Interviewer: The starting design is a 65-residue minibinder against a putative pterin-4-alpha-carbinolamine dehydratase from Cellulophaga.

Target: MEALSILEIERILEQLDGWEYIDGAIETSFQFENFKEAFTIMTRIAFECEAQGHHPDWSNVYNSLHIRLNTHDVEGVTEKDFRLARAIESIVDSE

Starting design: SELIRKILSDAEIIVDALANYGYYKRLKERAGGADRREHARMMRYYSRIARRALKRYLKKLKRLQ

In silico complex, binder last:
Amino acid sequence: MEALSILEIERILEQLDGWEYIDGAIETSFQFENFKEAFTIMTRIAFECEAQGHHPDWSNVYNSLHIRLNTHDVEGVTEKDFRLARAIESIVDSE
Amino acid sequence: SELIRKILSDAEIIVDALANYGYYKRLKERAGGADRREHARMMRYYSRIARRALKRYLKKLKRLQ
Repeated sequence: MEALSILEIERILEQLDGWEYIDGAIETSFQFENFKEAFTIMTRIAFECEAQGHHPDWSNVYNSLHIRLNTHDVEGVTEKDFRLARAIESIVDSE
Repeated sequence: SELIRKILSDAEIIVDALANYGYYKRLKERAGGADRREHARMMRYYSRIARRALKRYLKKLKRLQ
């Protein structure tokens, strides 16, 4: 699998609201009601990460969740990153 | 009700995000160089939080109809 070009990344991001390409990764942020809600969402995302075999660089402070995705093998952004990003959006949207 | 409580929680997130957005906008107006770019990043961050919370808020409001 090869890293996507910046043009390809930006084209895909036009259809993925809330995500930005920054420093070789795509990233986004969420805030929830409280820690319990954030942790519940993170747990659901973690199950999906295991299913896809692809994992984010992410952080959580109380109700805030920050997510960065890239593919270390190619030092860039690939279709794996966007597949996971779409699944994350679907999980959050199903709340 | 639990639904109403969650709607009010989303509203609170929107208000807090917009307040932070305004704070960084004021900082950006007085800054230059790297500081200005950092404040712009924070503005985008809070704008995103507000839009996502608004989406959740509106979805929940429809459930009250």

How does it sit?

Designer: Its second helix lies across the target's strand residues Thr28 to Gln31, with basic side chains reaching the target's Glu20, Glu89 and Asp93. Its first helix meets target Phe32, Glu33 and Glu37. All structures here are predictions, and the variants' rankings are computed from them, not measured.

Interviewer: Binder Ser9, in the first helix, rests against target Glu33. Can serine 9 to glycine be regarded as beneficial?

Designer: No, it is predicted to be detrimental, and no reliable pose emerges. Glycine removes the side chain and may loosen the helix. The start remains the current lead.

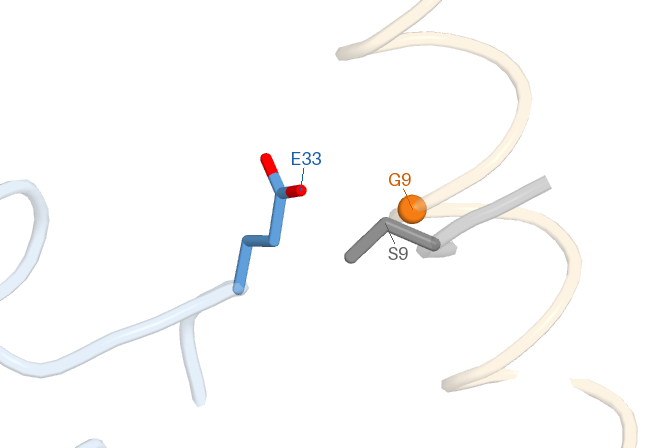
Serine 9 to glycine beside target Glu33, with the old side chain gray, the new residue orange and the target blue. These views use one predicted model apiece and draw its polar contacts as dashes; a bond that most other predictions lack is treated as absent in the text.

Interviewer: In the second helix, Arg52 hydrogen-bonds to target Thr28 and the Ser29 backbone, lies against Phe30 and pairs with Glu89. Does arginine 52 to leucine gain affinity?

Designer: No, predicted affinity falls sharply, and the binder's placement becomes uncertain. Leucine probably fails to satisfy the polar groups around target Phe30.

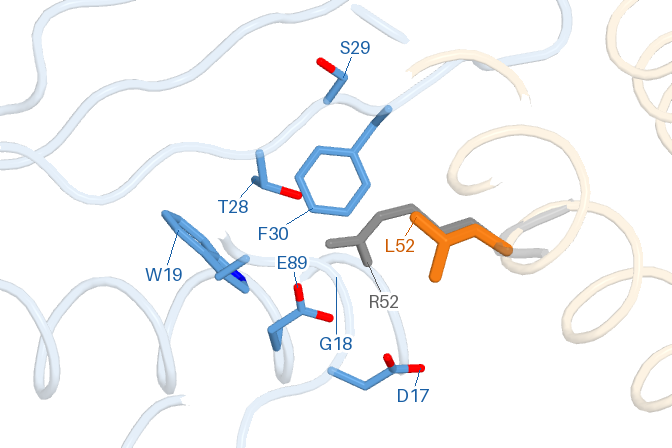
Arginine 52 to leucine, laid onto the earlier pose, near target Thr28, Phe30 and Glu89.

Interviewer: Arg44, on the same helix, forms a salt bridge with target Glu20. How does arginine 44 to asparagine affect complex formation?

Designer: It is predicted to be disfavoured, with no dependable pose. Short, neutral asparagine presumably cannot replace that charge pair.

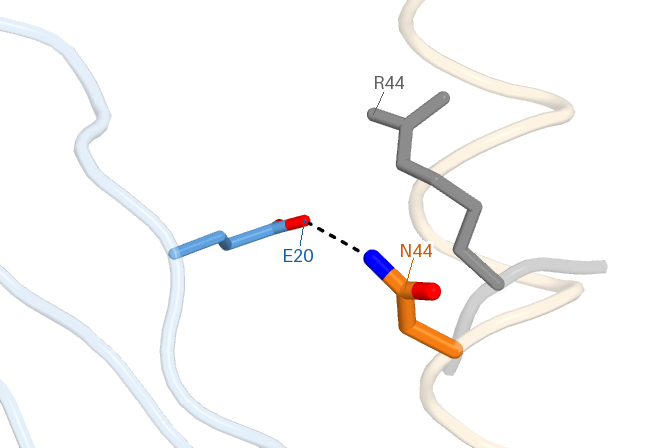
Arginine 44 to asparagine beside target Glu20.

Interviewer: Near that helix's end, Lys59 hydrogen-bonds to the backbone of target Asp93. Any binding benefit from lysine 59 to alanine?

Designer: None, it is a predicted liability, and the pose is unresolved. Alanine lacks the reach and charge that likely suit this acidic stretch.

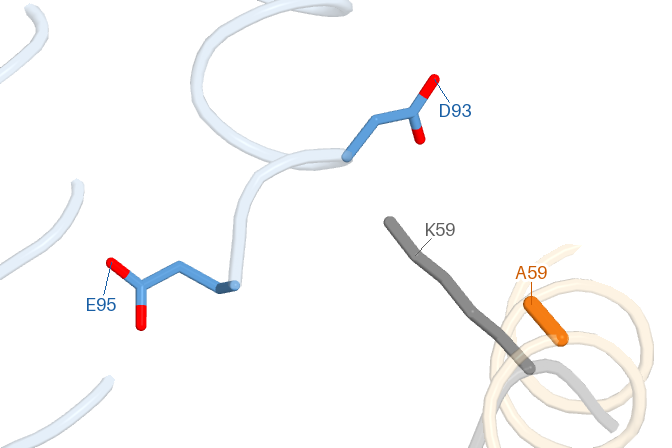
Lysine 59 to alanine near target Asp93 and Glu95.

Interviewer: Back to Arg52, which contacts target Thr28, Ser29, Phe30 and Glu89. With arginine 52 to histidine, would binding get stronger?

Designer: Yes, it is expected to, and this becomes the current lead. Histidine keeps the Thr28 hydrogen bond and Phe30 packing. Binder Lys55 now pairs with target Glu89, while binder Arg44 and Arg56 settle against target Glu20 and Phe32, respectively. A compact polar ring may let its neighbours fit more closely.

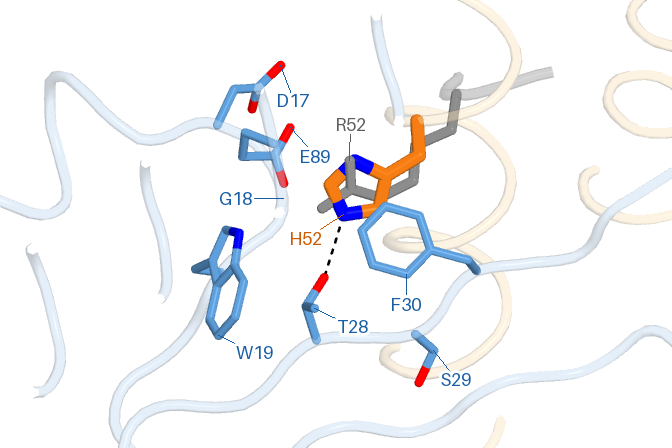
Arginine 52 to histidine near target Thr28, Phe30 and Glu89.

Interviewer: Ser9 still touches target Glu33. Is serine 9 to tyrosine likely to reinforce the interaction?

Designer: No, it is predicted to undermine it. Tyrosine also lies against Glu33, so the contacts don't explain the decline.

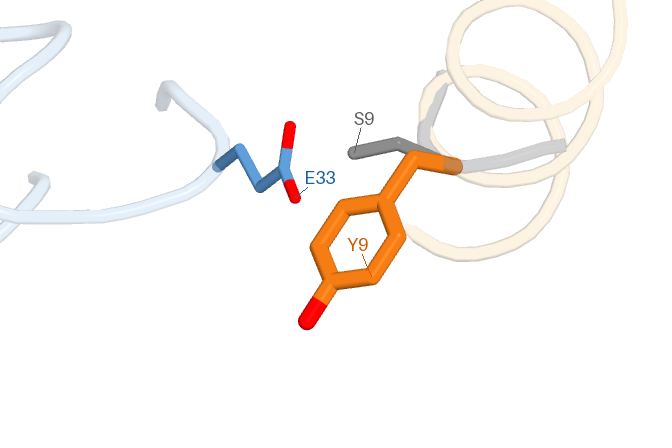
Serine 9 to tyrosine beside target Glu33.

Interviewer: His52 bonds to target Thr28 and leans on Phe30. Is histidine 52 to methionine beneficial for engagement?

Designer: No, it is modelled as severely detrimental, leaving no convincing pose. Like leucine, methionine is greasy and probably cannot replace the hydrogen bond to Thr28.

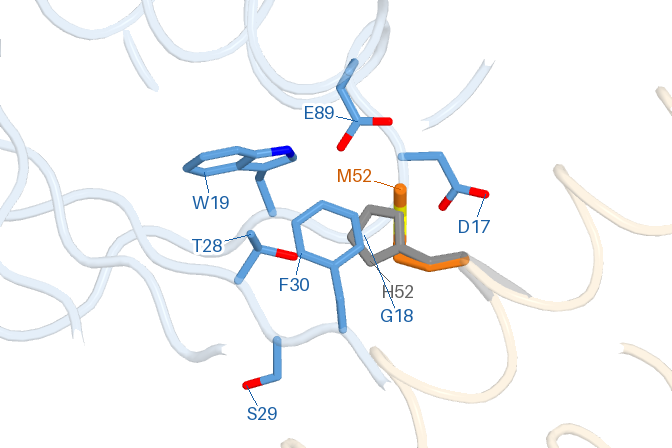
Histidine 52 to methionine, laid onto the earlier pose, near target Thr28 and Phe30.

Interviewer: Arg48, in the second helix, covers target Gly18, Thr28 and Ser29, hydrogen-bonds to Ser29 and pairs with Glu20 and Glu27. Is arginine 48 to glutamine a gain-of-affinity mutation?

Designer: No, computed affinity drops steeply, and the binder cannot be placed reliably. Glutamine may give up the salt bridges without making well-positioned bonds in return.

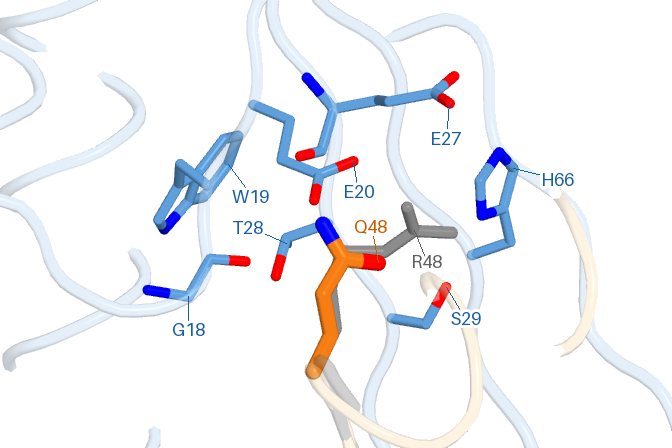
Arginine 48 to glutamine, laid onto the earlier pose, near target Gly18, Glu20, Glu27 and Ser29.

Interviewer: Ile13, in the first helix, nestles against target Gln31 and Phe32. What does isoleucine 13 to threonine do to complex formation?

Designer: It is predicted to be strongly disfavoured, with no trustworthy pose. Smaller, polar threonine likely spoils a hydrophobic contact that anchors this helix.

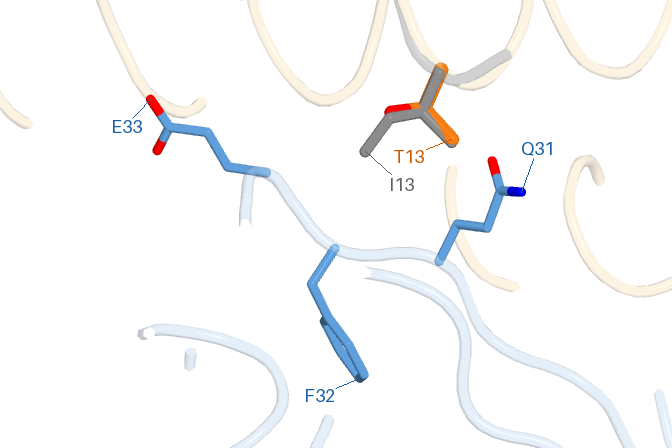
Isoleucine 13 to threonine, laid onto the earlier pose, near target Gln31, Phe32 and Glu33.

Interviewer: The next step returns to His52, against target Thr28 and Phe30. Any benefit from histidine 52 to isoleucine?

Designer: None, predicted binding is worse. The pose shifts, with isoleucine against target Gly18 and Thr28. Binder Arg51 reaches target Glu20 and binder Arg56 takes over Thr28 and Phe30, but the first helix loses contacts with target Phe32 and Glu33. Position 52 again seems to need a hydrogen-bonding side chain.

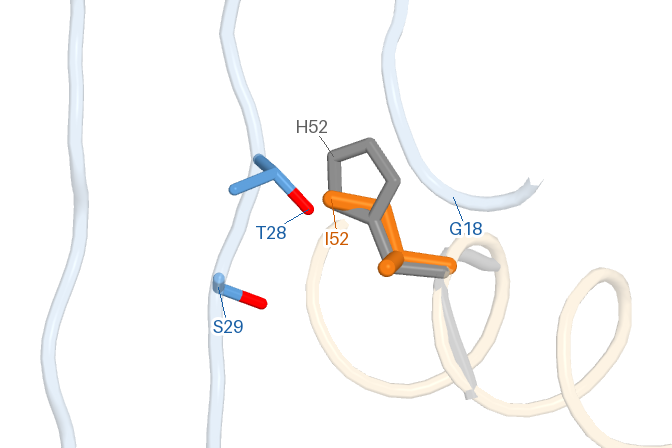
Histidine 52 to isoleucine, with the old binder laid onto the new pose, near target Gly18, Thr28 and Ser29.

Interviewer: Arg48 still bridges to target Glu20 and Glu27. If the binder carried arginine 48 to threonine, would it bind more strongly?

Designer: No, binding is expected to weaken. The binder adopts a different pose, where threonine only grazes target Ser29 and His66. Its short, branched side chain may be unable to reach Glu20.

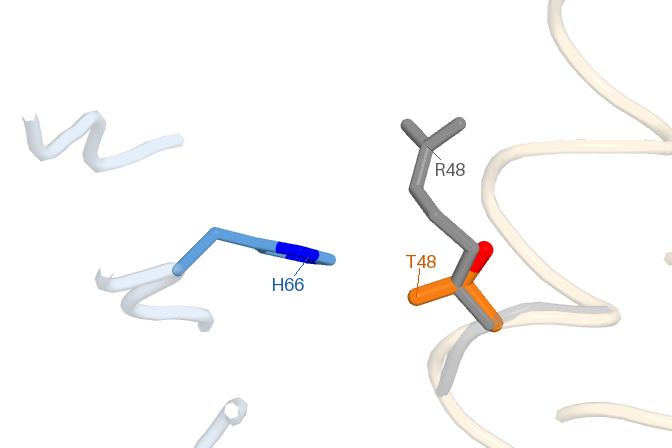
Arginine 48 to threonine, with the old binder laid onto the new pose, near target His66.

Interviewer: Is the interaction likely to be reinforced by serine 9 to alanine, at the contact with target Glu33?

Designer: No, it is predicted to stay about as it is, so serine stays. Alanine keeps that contact, suggesting the hydroxyl is dispensable. Binder His52 gains a hydrogen bond to target Glu89, while binder Arg44 loses its hold on target Glu20 and binder Lys59 its bond to target Asp93.

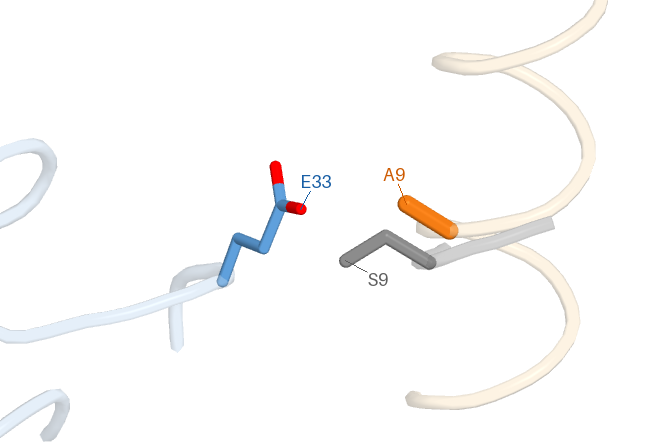
Serine 9 to alanine beside target Glu33.

Interviewer: Consider Arg48 again, lying over target Gly18, Thr28 and Ser29 and paired with Glu20 and Glu27. Can arginine 48 to asparagine be called beneficial?

Designer: Yes, it is predicted to be, and it joins His52 in the current lead. Asparagine sits against target Gly18 and hydrogen-bonds to its backbone and to Glu20. Since the longer glutamine and the branched threonine both fare worse, exact placement of the polar group seems to matter more than charge.

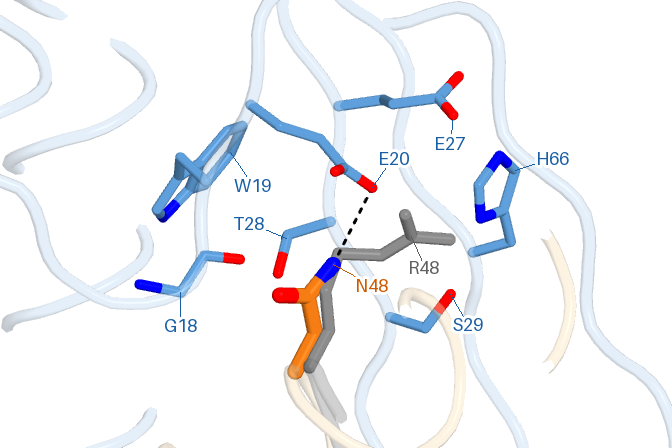
Arginine 48 to asparagine near target Gly18, Glu20, Glu27 and Ser29.

Interviewer: Lys55, in the second helix, forms salt bridges with Glu89 and Asp93 on a target helix. Does lysine 55 to phenylalanine improve affinity?

Designer: No, it greatly reduces predicted affinity. The ring touches Asp93 but cannot pair with either acid, which is probably the main cost. Binder Ser9 also parts from target Glu33, and binder Arg51 loses a salt bridge to target Asp17.

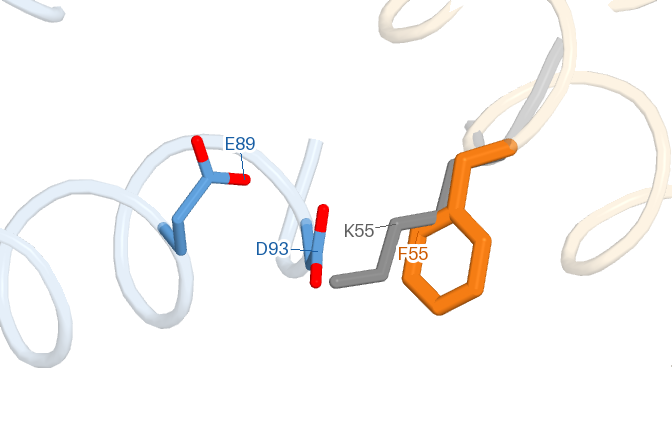
Lysine 55 to phenylalanine near target Glu89 and Asp93.

Interviewer: In the current lead, Lys59 only brushes target Asp93. What is the prediction for lysine 59 to arginine?

Designer: Complex formation is predicted to be essentially unaffected, so lysine stays. Arginine hydrogen-bonds to the backbones of target Asp93 and Glu95 and rests against Asp93 and Ser94. Despite the added contacts, either long, basic residue appears to serve.

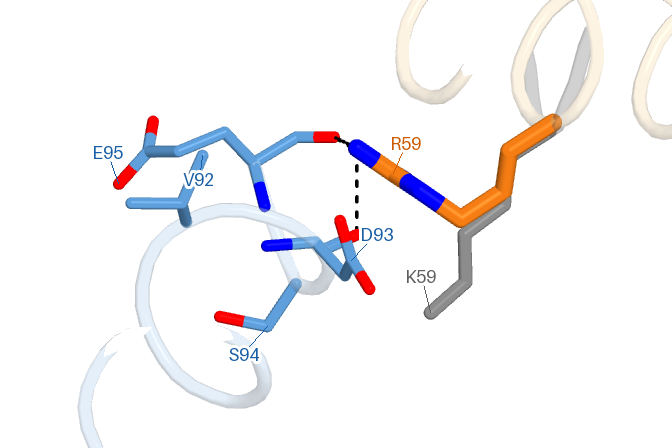
Lysine 59 to arginine near target Asp93, Ser94 and Glu95.

Interviewer: Arg56, also in the second helix, bonds to the backbone of target Gln31 and lies against Phe32 and Val92. Any benefit from arginine 56 to lysine?

Designer: None, it is a computed liability. Lysine merely skims those residues, along with target Asp93 and Glu95, and binder Lys6 loses its salt bridge to target Glu37. The charge is unchanged, so arginine's reach and broad, flat tip probably matter.

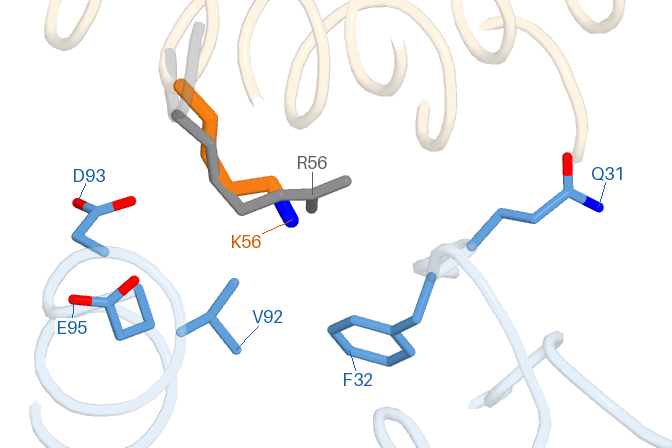
Arginine 56 to lysine near target Gln31, Phe32 and Val92.

Interviewer: Earlier in that helix, Tyr45 touches target Ser29 and hydrogen-bonds to target Ser64. Would tyrosine 45 to valine strengthen binding?

Designer: Yes, modelled binding strengthens, and Val45 enters the current lead. Valine makes only glancing contact with Ser29, and the bridge from binder Lys6 to target Glu37 disappears. The contacts don't account for the gain, though less bulk may ease the fit.

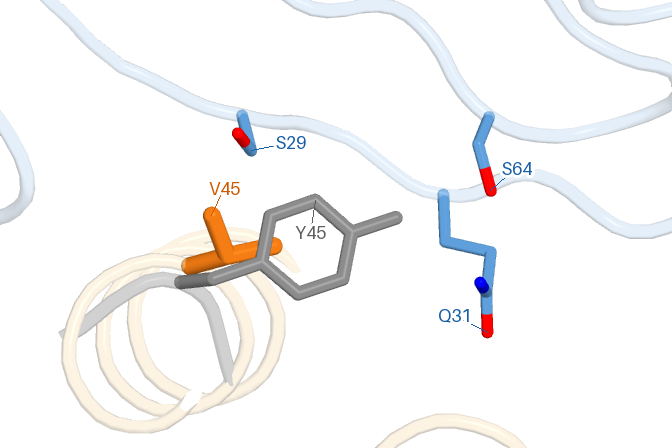
Tyrosine 45 to valine near target Ser29, Gln31 and Ser64.

Interviewer: With Asn48 and Val45 in place, binder Ser9 still meets target Glu33. Is serine 9 to tyrosine likely to reinforce the interaction at this step?

Designer: No, it is again predicted to undermine it. Tyrosine keeps the Glu33 contact and adds a hydrogen bond to its backbone, but binder Lys59 loses its bond to the backbone of target Asp93. Bulk here may disturb how the binder sits.

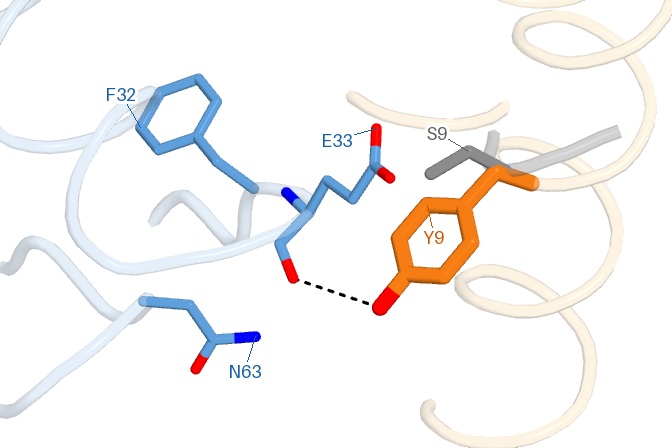
Serine 9 to tyrosine near target Phe32, Glu33 and Asn63.

Interviewer: Ile49, in the second helix, lies over target Ser29, Phe30 and Gln31. Is isoleucine 49 to valine beneficial?

Designer: No, it is predicted to be inconsequential, and isoleucine stays. Valine covers the same residues, so the extra carbon apparently adds little.

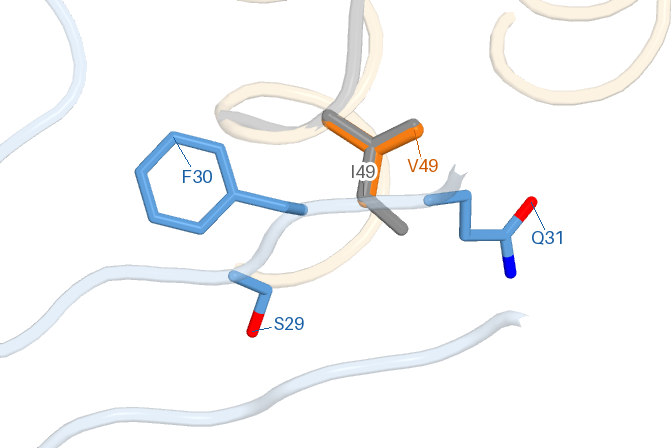
Isoleucine 49 to valine near target Ser29, Phe30 and Gln31.

Interviewer: Which variant ranks best overall?

Designer: The one combining tyrosine 45 to valine, arginine 48 to asparagine and arginine 52 to histidine. Its predicted binding is far better than the start's, and its interface is modelled with confidence.

Final design: SELIRKILSDAEIIVDALANYGYYKRLKERAGGADRREHARMMRVYSNIARHALKRYLKKLKRLQ

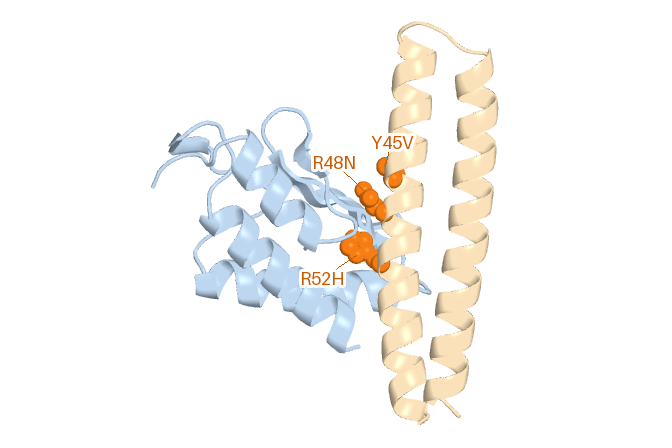
The final complex, with the target pale blue, the binder pale orange and the side chains that differ from the start as orange spheres.

Interviewer: So what does this target want from a binder?

Designer: At the centre, the predictions favour compact, well-placed polar groups: histidine at 52 against target Thr28, Phe30 and Glu89, and asparagine at 48 against target Gly18 and Glu20. They favour hydrophobic packing from isoleucine at 13 on target Phe32, and from isoleucine or valine at 49 along the strand.

Around these, they favour long, basic side chains: arginine at 44 for target Glu20, lysine at 55 for target Glu89 and Asp93, arginine at 56 for the backbone of target Gln31, and either at 59. Serine or alanine suits position 9, and valine outranks tyrosine at 45.

They argue against nonpolar residues at 52, glutamine or threonine at 48, threonine at 13, glycine or tyrosine at 9, lysine at 56, and the neutral replacements tried at 44, 55 and 59. Throughout, they appear to reward fit more than added contacts.